The binder, a nanobody, covers a strand face of a cation transporter from Thermaceae (possibly a single domain of it), along with an adjoining helix and loop. The strands present hydrophobic and aromatic side chains, and charged residues line the edges.

Target sequence: MTPETSIRVGYLAVSGLTCADCAEEVQEALLEAEGVRMAAVFPEEGLAAVAYAPKITRRANLLLLVKAAAITHGRDYQAGWMGSRRMLGGEE

Starting nanobody: QVQLVESGGGLVQPGGSLRLSCAASGSTSGIVKMGWYRQAPGEQRESVASMILGVPPFYADSVKGRFTISRDNAKNTVALQMNSLKPEDTAVYYCHAETYVGRRQYSYWGQGTQVTVSS

The predicted pose of the binder on its target:
Amino acid sequence: MTPETSIRVGYLAVSGLTCADCAEEVQEALLEAEGVRMAAVFPEEGLAAVAYAPKITRRANLLLLVKAAAITHGRDYQAGWMGSRRMLGGEE
Amino acid sequence: QVQLVESGGGLVQPGGSLRLSCAASGSTSGIVKMGWYRQAPGEQRESVASMILGVPPFYADSVKGRFTISRDNAKNTVALQMNSLKPEDTAVYYCHAETYVGRRQYSYWGQGTQVTVSS
Repeated sequence: MTPETSIRVGYLAVSGLTCADCAEEVQEALLEAEGVRMAAVFPEEGLAAVAYAPKITRRANLLLLVKAAAITHGRDYQAGWMGSRRMLGGEE
Repeated sequence: QVQLVESGGGLVQPGGSLRLSCAASGSTSGIVKMGWYRQAPGEQRESVASMILGVPPFYADSVKGRFTISRDNAKNTVALQMNSLKPEDTAVYYCHAETYVGRRQYSYWGQGTQVTVSS
């Protein structure tokens, strides 16, 4: 049996998603981090949700990846950390 | 694939209330967002309210304080309580769900339910 890695869902407040490709750019950037299982971006709500393993990657790295994507694509979007919750086991 | 079934639309007088309900069935484990959009004749479809897992609900400014979205995660149902209805709320209301599978996003829509607010 493979050891289970603890997974959390991190929530990022994301602003400046004003272009057609901006949400996809943020999603792709987050998925590049090791230990990110899923990344969903909701531009109308100004929100991203990231399922990740905190033992493999940290919230600061996720924020830096969004900032790097904005620089790479010449955009003004940015992200801030809103919080996280445990994904498995049903606790919130 | 997700199927959405709506109920609760109808005709109501200004100031009245209606409660819309939507049940999701099928491959529901991947649903990350459920919500409601509406479309009035001659207008584009607009977001009304949504729930994303783990965050407070989102509301369009035009319905804040009058509409309340709620979700029963165990039943994969979403409801929209609409109070203090105005003629401007007249529209077809669509249940909407989003899923993610890998990097692919899928949207699912209900058939729509008519809400008419008329004196």

All structures and binding outcomes here are computed, not measured. Numbering runs sequentially along each chain and follows no antibody scheme. Each mutant is made from and compared with the reference, the best design so far.

## Mutant 1: S50K/F58I

Both CDR2 residues meet target E45, S50 through a hydrogen bond and F58 by resting against it. Predicted affinity is far lower, and the mutant has no reliable pose. Lysine might seem to suit a glutamate, but it may be too long here, or the lost ring may be responsible.

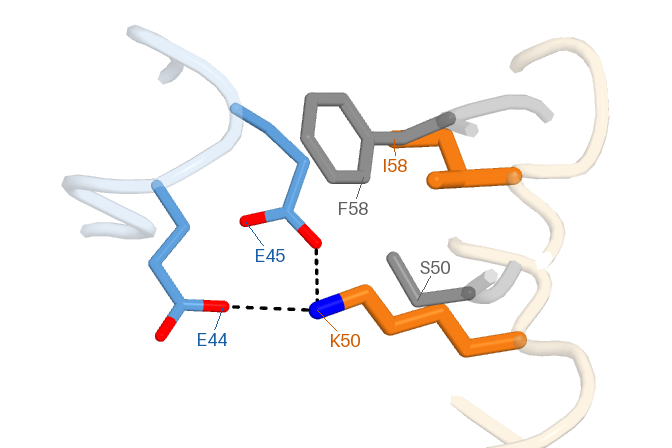
S50K/F58I near target E44 and E45, with old side chains gray, new ones orange and target residues blue. Each close-up shows one of several predicted models, with close polar atoms joined by dashes; some don't hold up in repeat predictions, and the text doesn't count them.

## Mutant 2: S50D/G54I

S50 hydrogen-bonds to target E45, while G54 only grazes target Y11 and R85. The pair is predicted to be severely damaging. No dependable complex emerges. Aspartate would plausibly repel E45, and a branched residue replacing glycine could also strain CDR2.

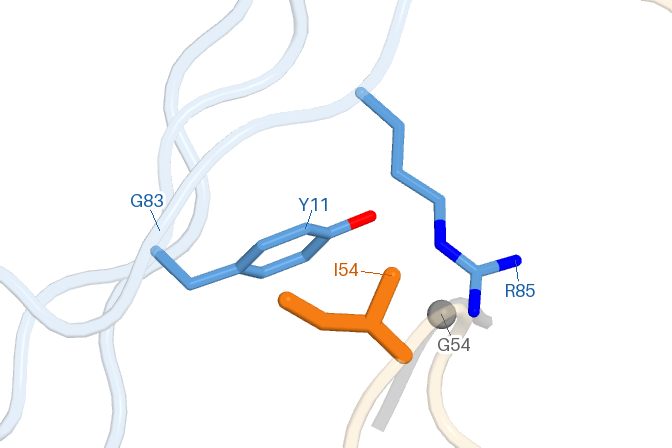
G54I with target Y11, G83 and R85.

## Mutant 3: G54D/Y100F

G54 sits at the fringe of target Y11 and R85, and Y100 in CDR3 lies over target M38 and A40. Predicted affinity is essentially unchanged. D54 forms a salt bridge with R85, F100 keeps the tyrosine's partners, and binder L53 trades its backbone hydrogen bond to Y11 for side-chain contact. The salt bridge may be too exposed to add much.

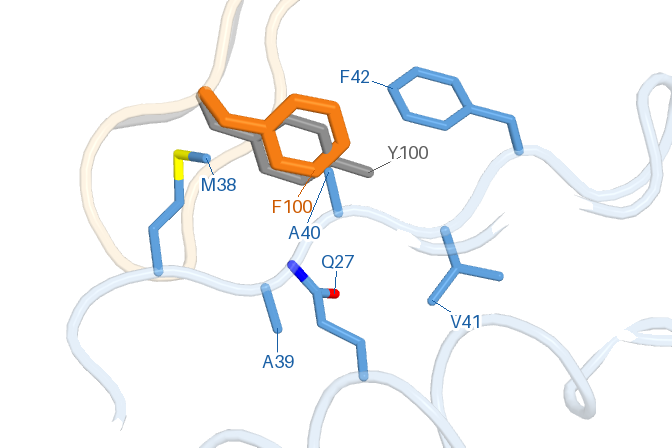
Y100F beside target M38, A39 and A40.

## Mutant 4: V55I/F58R

V55 touches target Y11 and L47, and F58 leans on target E45. This mutant is expected to reduce affinity sharply. Its placement is uncertain. Arginine for an aromatic ring is the more drastic change and the likelier cause, despite its complementary charge.

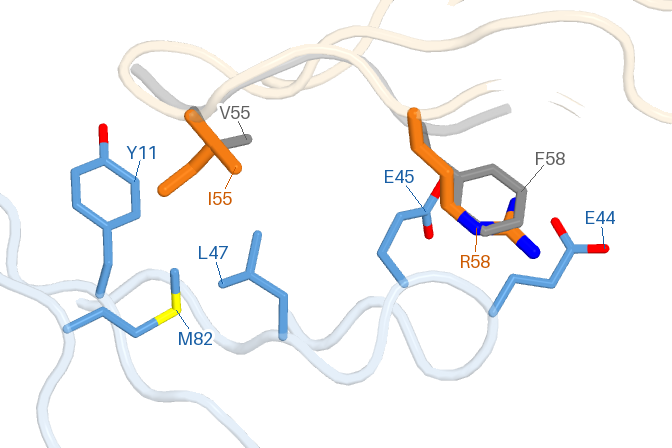
V55I/F58R near target Y11, E45 and L47.

## Mutant 5: L53D/Y100F

The backbone of L53 hydrogen-bonds to target Y11, and Y100 covers target M38 and A40. Together the changes are predicted to be tolerated, with no clear gain. D53 keeps that bond, which needs no particular side chain. F100 adds target A39, and binder R103 bonds to the backbone of target R37.

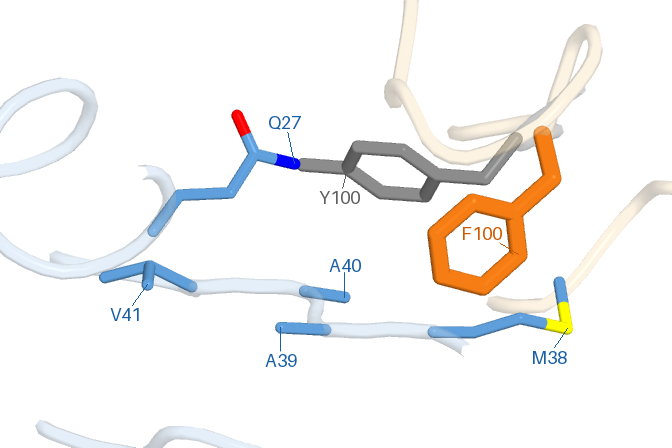
Y100F with target Q27 and M38 to V41.

## Mutant 6: G30S/M34V/P56F

G30 and M34 in CDR1 and P56 in CDR2 have no steady contact with the target. Predicted affinity is higher, and this mutant becomes the reference.

F56 reaches target Y11, L47 and M82, while S30 just brushes target M87 and V34 makes no lasting contact. As the pose shifts, binder V32 gains target M38, and binder L53 settles against target Y11 and A49. The S50 and L53 hydrogen bonds are lost, as is V55's contact with L47. Added hydrophobic cover from F56 is a plausible reason for the gain, though no change is tested alone.

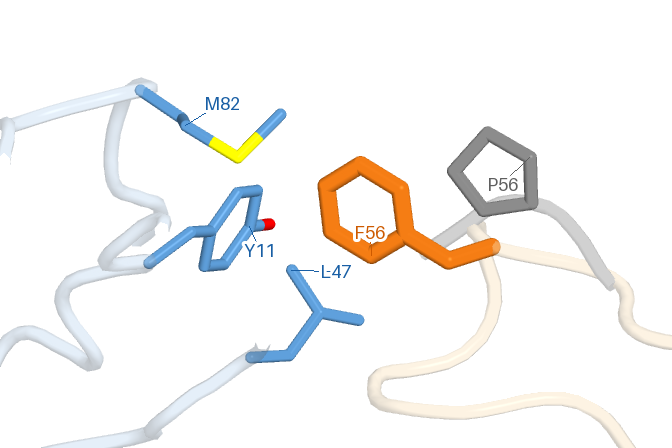
P56F with target Y11, L47 and M82.

## Mutant 7: S29N/I52G

S29 scarcely reaches target M87, whereas I52 nestles among target F42, E45 and L47. The combination is expected to reduce affinity greatly. No convincing pose is found, probably because glycine leaves a hole in the middle of the interface.

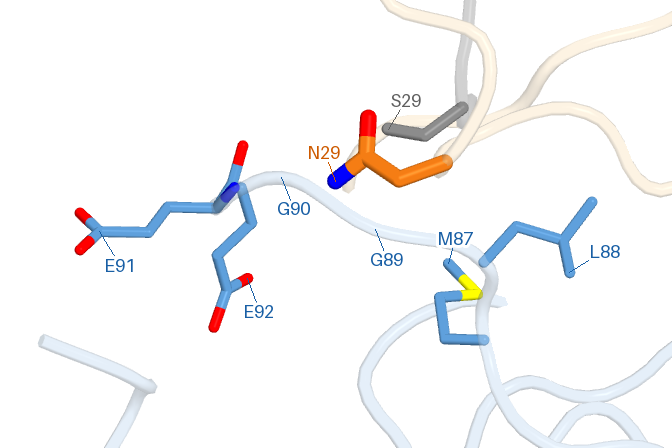
S29N near target residues M87 to E92.

## Mutant 8: L53M/G102N

L53 contacts target Y11 and A49, and G102 in CDR3 makes backbone-to-backbone hydrogen bonds with target R37 and A39. The mutant is predicted to be advantageous, so both changes are carried forward.

M53 keeps the leucine's partners, but N102 has no stable contact. The pose moves again: binder K33 lies against target E45, and framework Y37 touches and hydrogen-bonds to target E44. Binder V32 loses M38, and F56 loses L47 and M82. A better fit at the acidic loop may outweigh these losses.

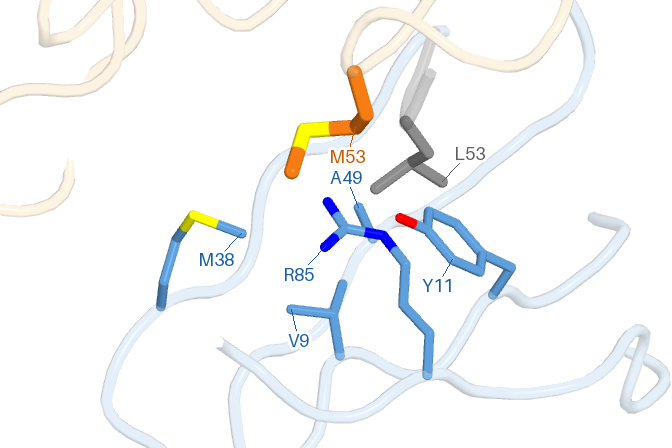
L53M among target V9, Y11, M38, A49 and R85.

## Mutant 9: I52G/F58N/Y100F

I52 touches target F42, E45 and L47, and F58 shares the latter two. Y100 spans target M38 to A40 and hydrogen-bonds to the A39 backbone. Predicted affinity is much lower, with no trustworthy pose. Since Y100F was tolerated earlier, removing the hydrophobic side chains at 52 and 58 is the likelier cause.

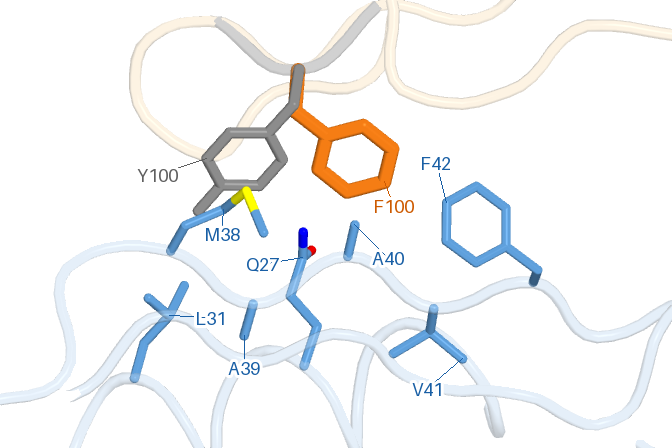
Y100F, laid onto the reference pose, near target L31 and M38 to A40.

## Mutant 10: I52M/M53I

I52 sits against target F42, E45 and L47, and M53 against target Y11 and A49. Exchanging them is predicted to be highly damaging. M52 loses E45, and I53 is left with a backbone hydrogen bond to Y11. Composition is the same, so side-chain shape appears to matter.

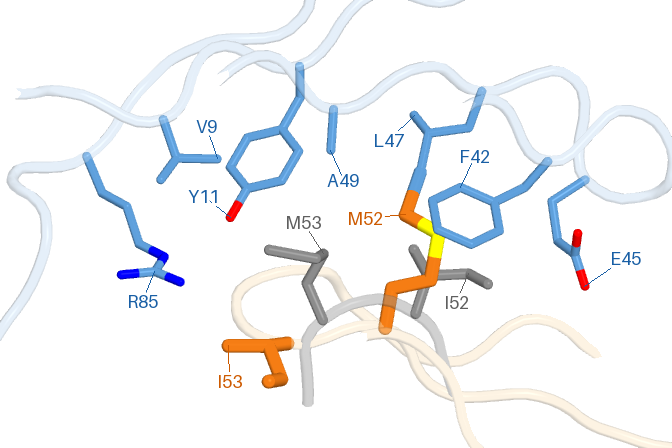
I52M/M53I with target Y11, F42, E45, L47 and A49.

## Mutant 11: I52H/Q105M

I52 contacts target F42, E45 and L47. Q105 in CDR3 touches target A40 and hydrogen-bonds to the backbone of target V41. Predicted affinity is lower.

H52 keeps the isoleucine's partners and adds a backbone bond to target Y11, while M105 touches A40 and F42 without the V41 bond. Binder S47 replaces S50 in bonding to E45. Burying a polar ring or losing the glutamine's bond could explain the decline.

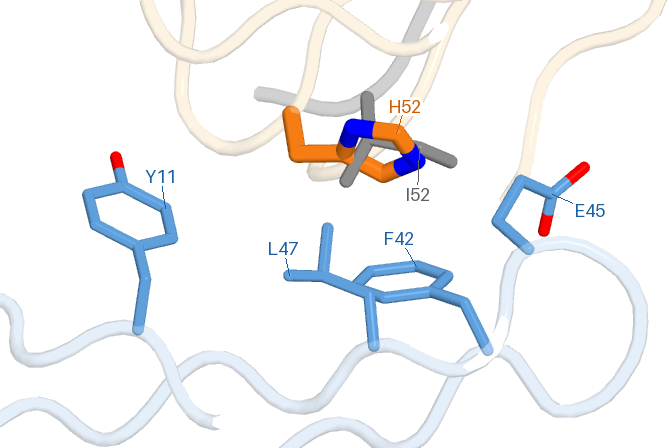
I52H with target Y11, F42, E45 and L47.

## Mutant 12: F58M/Q105P

F58 rests on target E45 and L47, and Q105 engages target A40 and the V41 backbone. These changes are expected to reduce affinity heavily. M58 retains both partners, but P105 loses contact, the pose shifts, and binder Y37 leaves target E44. Proline cannot donate a hydrogen bond and may distort CDR3, although methionine could share the blame.

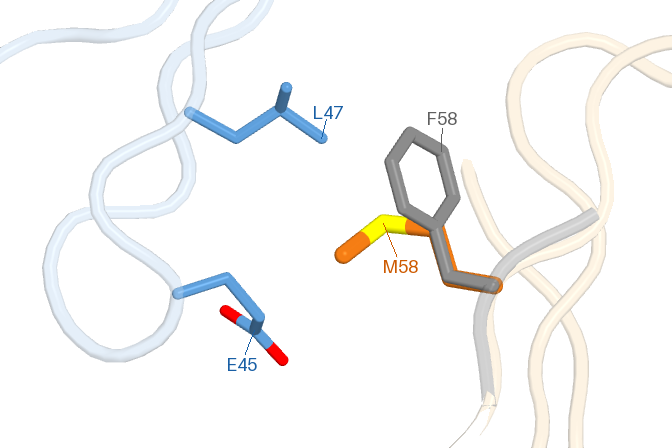
F58M by target E45 and L47, with the reference laid onto the new pose.

## Mutant 13: V55I/Y100F

V55 only skims target R85. Y100 covers target M38 to A40, with a hydrogen bond to the A39 backbone. The pair is expected to enhance affinity and becomes the reference.

I55 makes firmer contact with R85. F100 gives up the hydrogen bond and A40 but reaches target L31 on the helix, a greasy neighbor that may suit a ring without a hydroxyl. Y100F brought no evident gain in earlier mutants, so any benefit probably depends on the pose or accompanying changes.

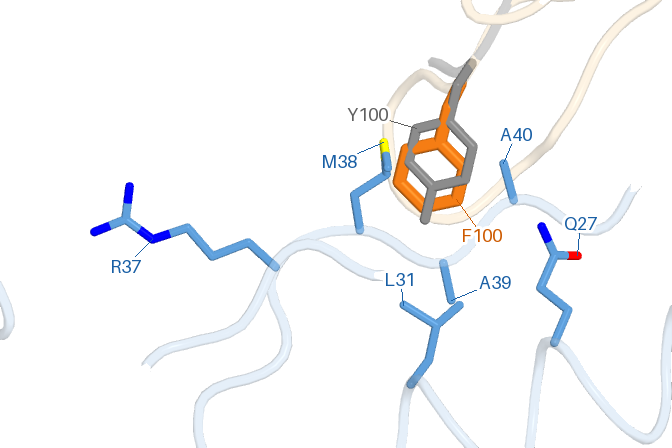
Y100F with target L31, M38, A39 and A40.

## Mutant 14: F56L/F100T

F56 touches target Y11, and F100 touches target L31, M38 and A39. Predicted affinity ends up far lower. L56 still reaches Y11, but T100 keeps only M38, and binder Q105 loses a hydrogen bond to target Q27. Threonine is probably too small to span helix and strand.

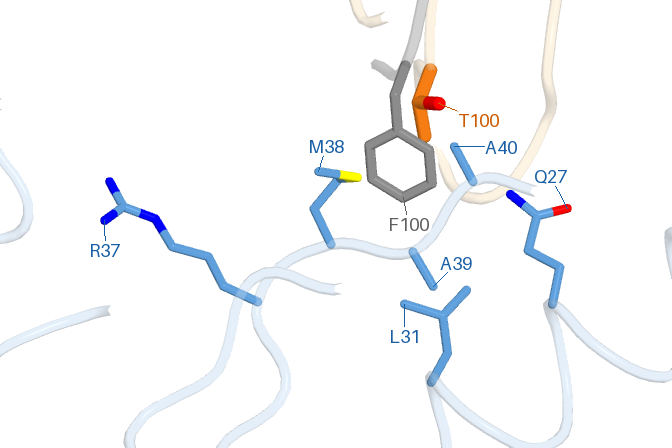
F100T near target Q27, L31, M38 and A39.

## Mutant 15: I55V/V101L/S107A

I55 lies against target R85, while V101 and S107 in CDR3 lack persistent contacts. The mutant is predicted to be tolerated but no better, and the reference stays. V55 only brushes target Y11 and R85, and L101 and A107 remain unengaged. This suggests that isoleucine at 55 adds little, and hints that F100 mattered more in mutant 13.

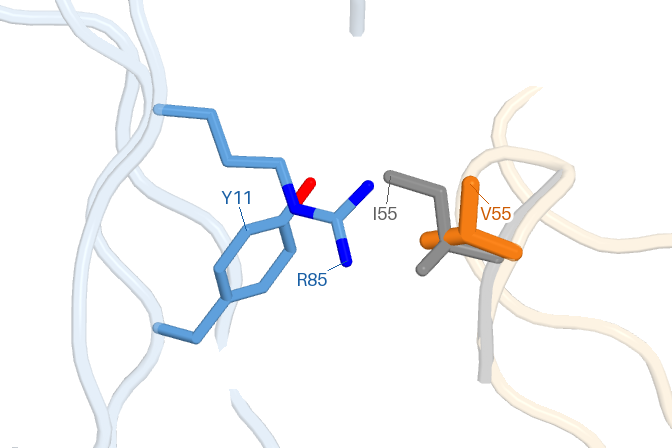
I55V with target Y11 and R85.

## Mutant 16: I55K/Q105W

I55 contacts target R85. Q105 touches target A40 and hydrogen-bonds to target Q27 and the V41 backbone. The changes are predicted to be very damaging, and the binder finds no settled position. Lysine may repel R85, and tryptophan may be too bulky for the glutamine's site.

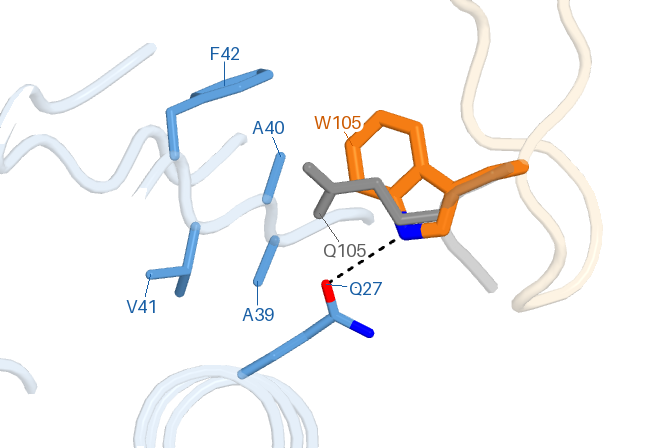
Q105W near target Q27, A40, V41 and F42.

## Mutant 17: S50G/F56L/F100S

S50 bonds to target E45, F56 meets target Y11, and F100 covers target L31, M38 and A39. Predicted affinity is markedly lower. G50 loses contact, L56 keeps Y11, and S100 swaps hydrophobic packing for a hydrogen bond to target Q27. Binder I52 also slips off E45 and L47, so both ends of the interface seem to loosen.

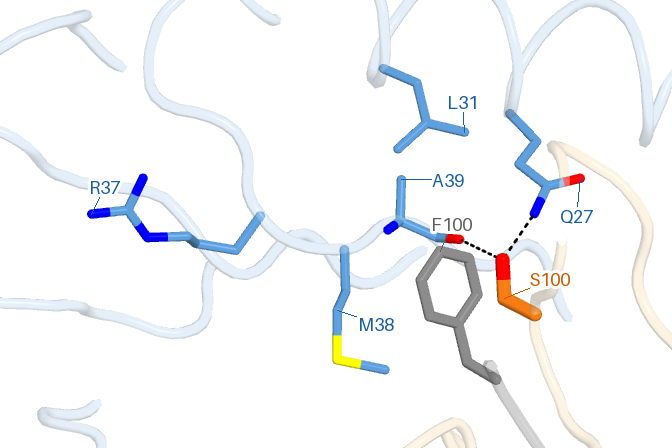
F100S with target Q27, L31, M38 and A39.

## Mutant 18: I52V/F100L/R103Y

I52 contacts target F42, E45 and L47, and F100 contacts target L31, M38 and A39. R103 lies along L31 and forms a salt bridge with target E32. This set is expected to reduce affinity.

V52 keeps its partners, but L100 holds only M38. Y103 retains L31 and gains a backbone bond to target Q27, while the salt bridge and binder Q105's bond to Q27 disappear. Thinner packing and the lost charge pair are both plausible causes.

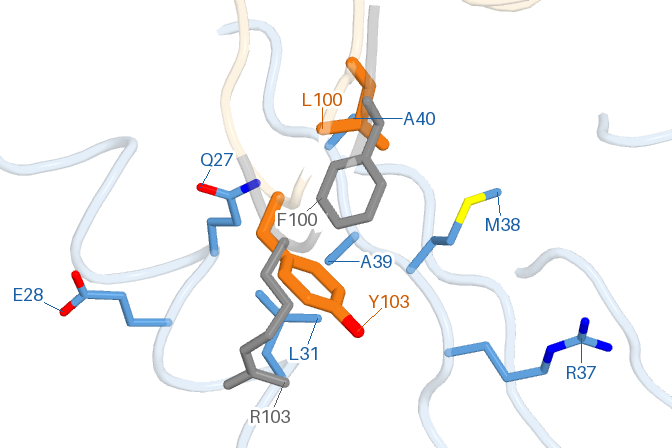
F100L/R103Y near target Q27, L31, M38 and A39.

## What the target wants

The best design is mutant 13, which carries G30S/M34V/L53M/V55I/P56F/Y100F/G102N relative to the start. Its predicted affinity is far higher than the starting nanobody's, and its interface is modelled with confidence.

Final nanobody: QVQLVESGGGLVQPGGSLRLSCAASGSTSSIVKVGWYRQAPGEQRESVASMIMGIFPFYADSVKGRFTISRDNAKNTVALQMNSLKPEDTAVYYCHAETFVNRRQYSYWGQGTQVTVSS

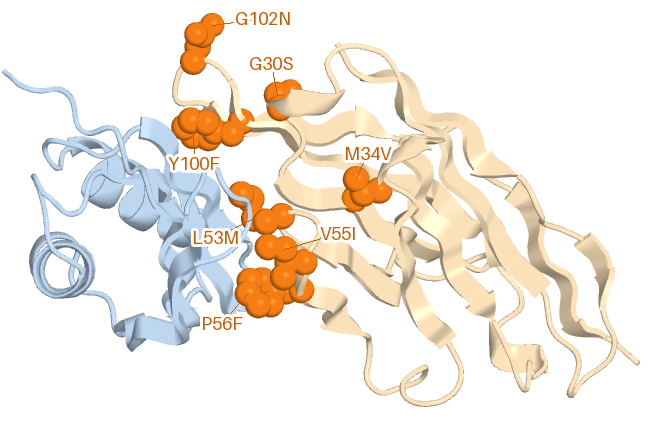
The final complex, with the target pale blue, the binder pale orange and side chains that differ from the start as orange spheres.

The predictions favor hydrophobic cover across the strands. Binder I52 and F58 cover target L47 and the side of E45, with I52 and V32 against target F42. M53 and F56 meet target Y11. Position 100 appears to need an aromatic ring, with phenylalanine bridging target L31, M38 and A39.

Polar partners suit the edges. Binder K33, Y37 and the small S50 engage target E44 and E45, R103 pairs with target E32, and Q105 bonds to target Q27 and the V41 backbone. Binder positions 101 and 107 look permissive, and 55 accepts valine or isoleucine.

The predictions argue against charge at binder position 50, small polar residues at 100, and replacing I52, F58 or Q105. Since changes always come in groups, these preferences are inferred from recurring patterns.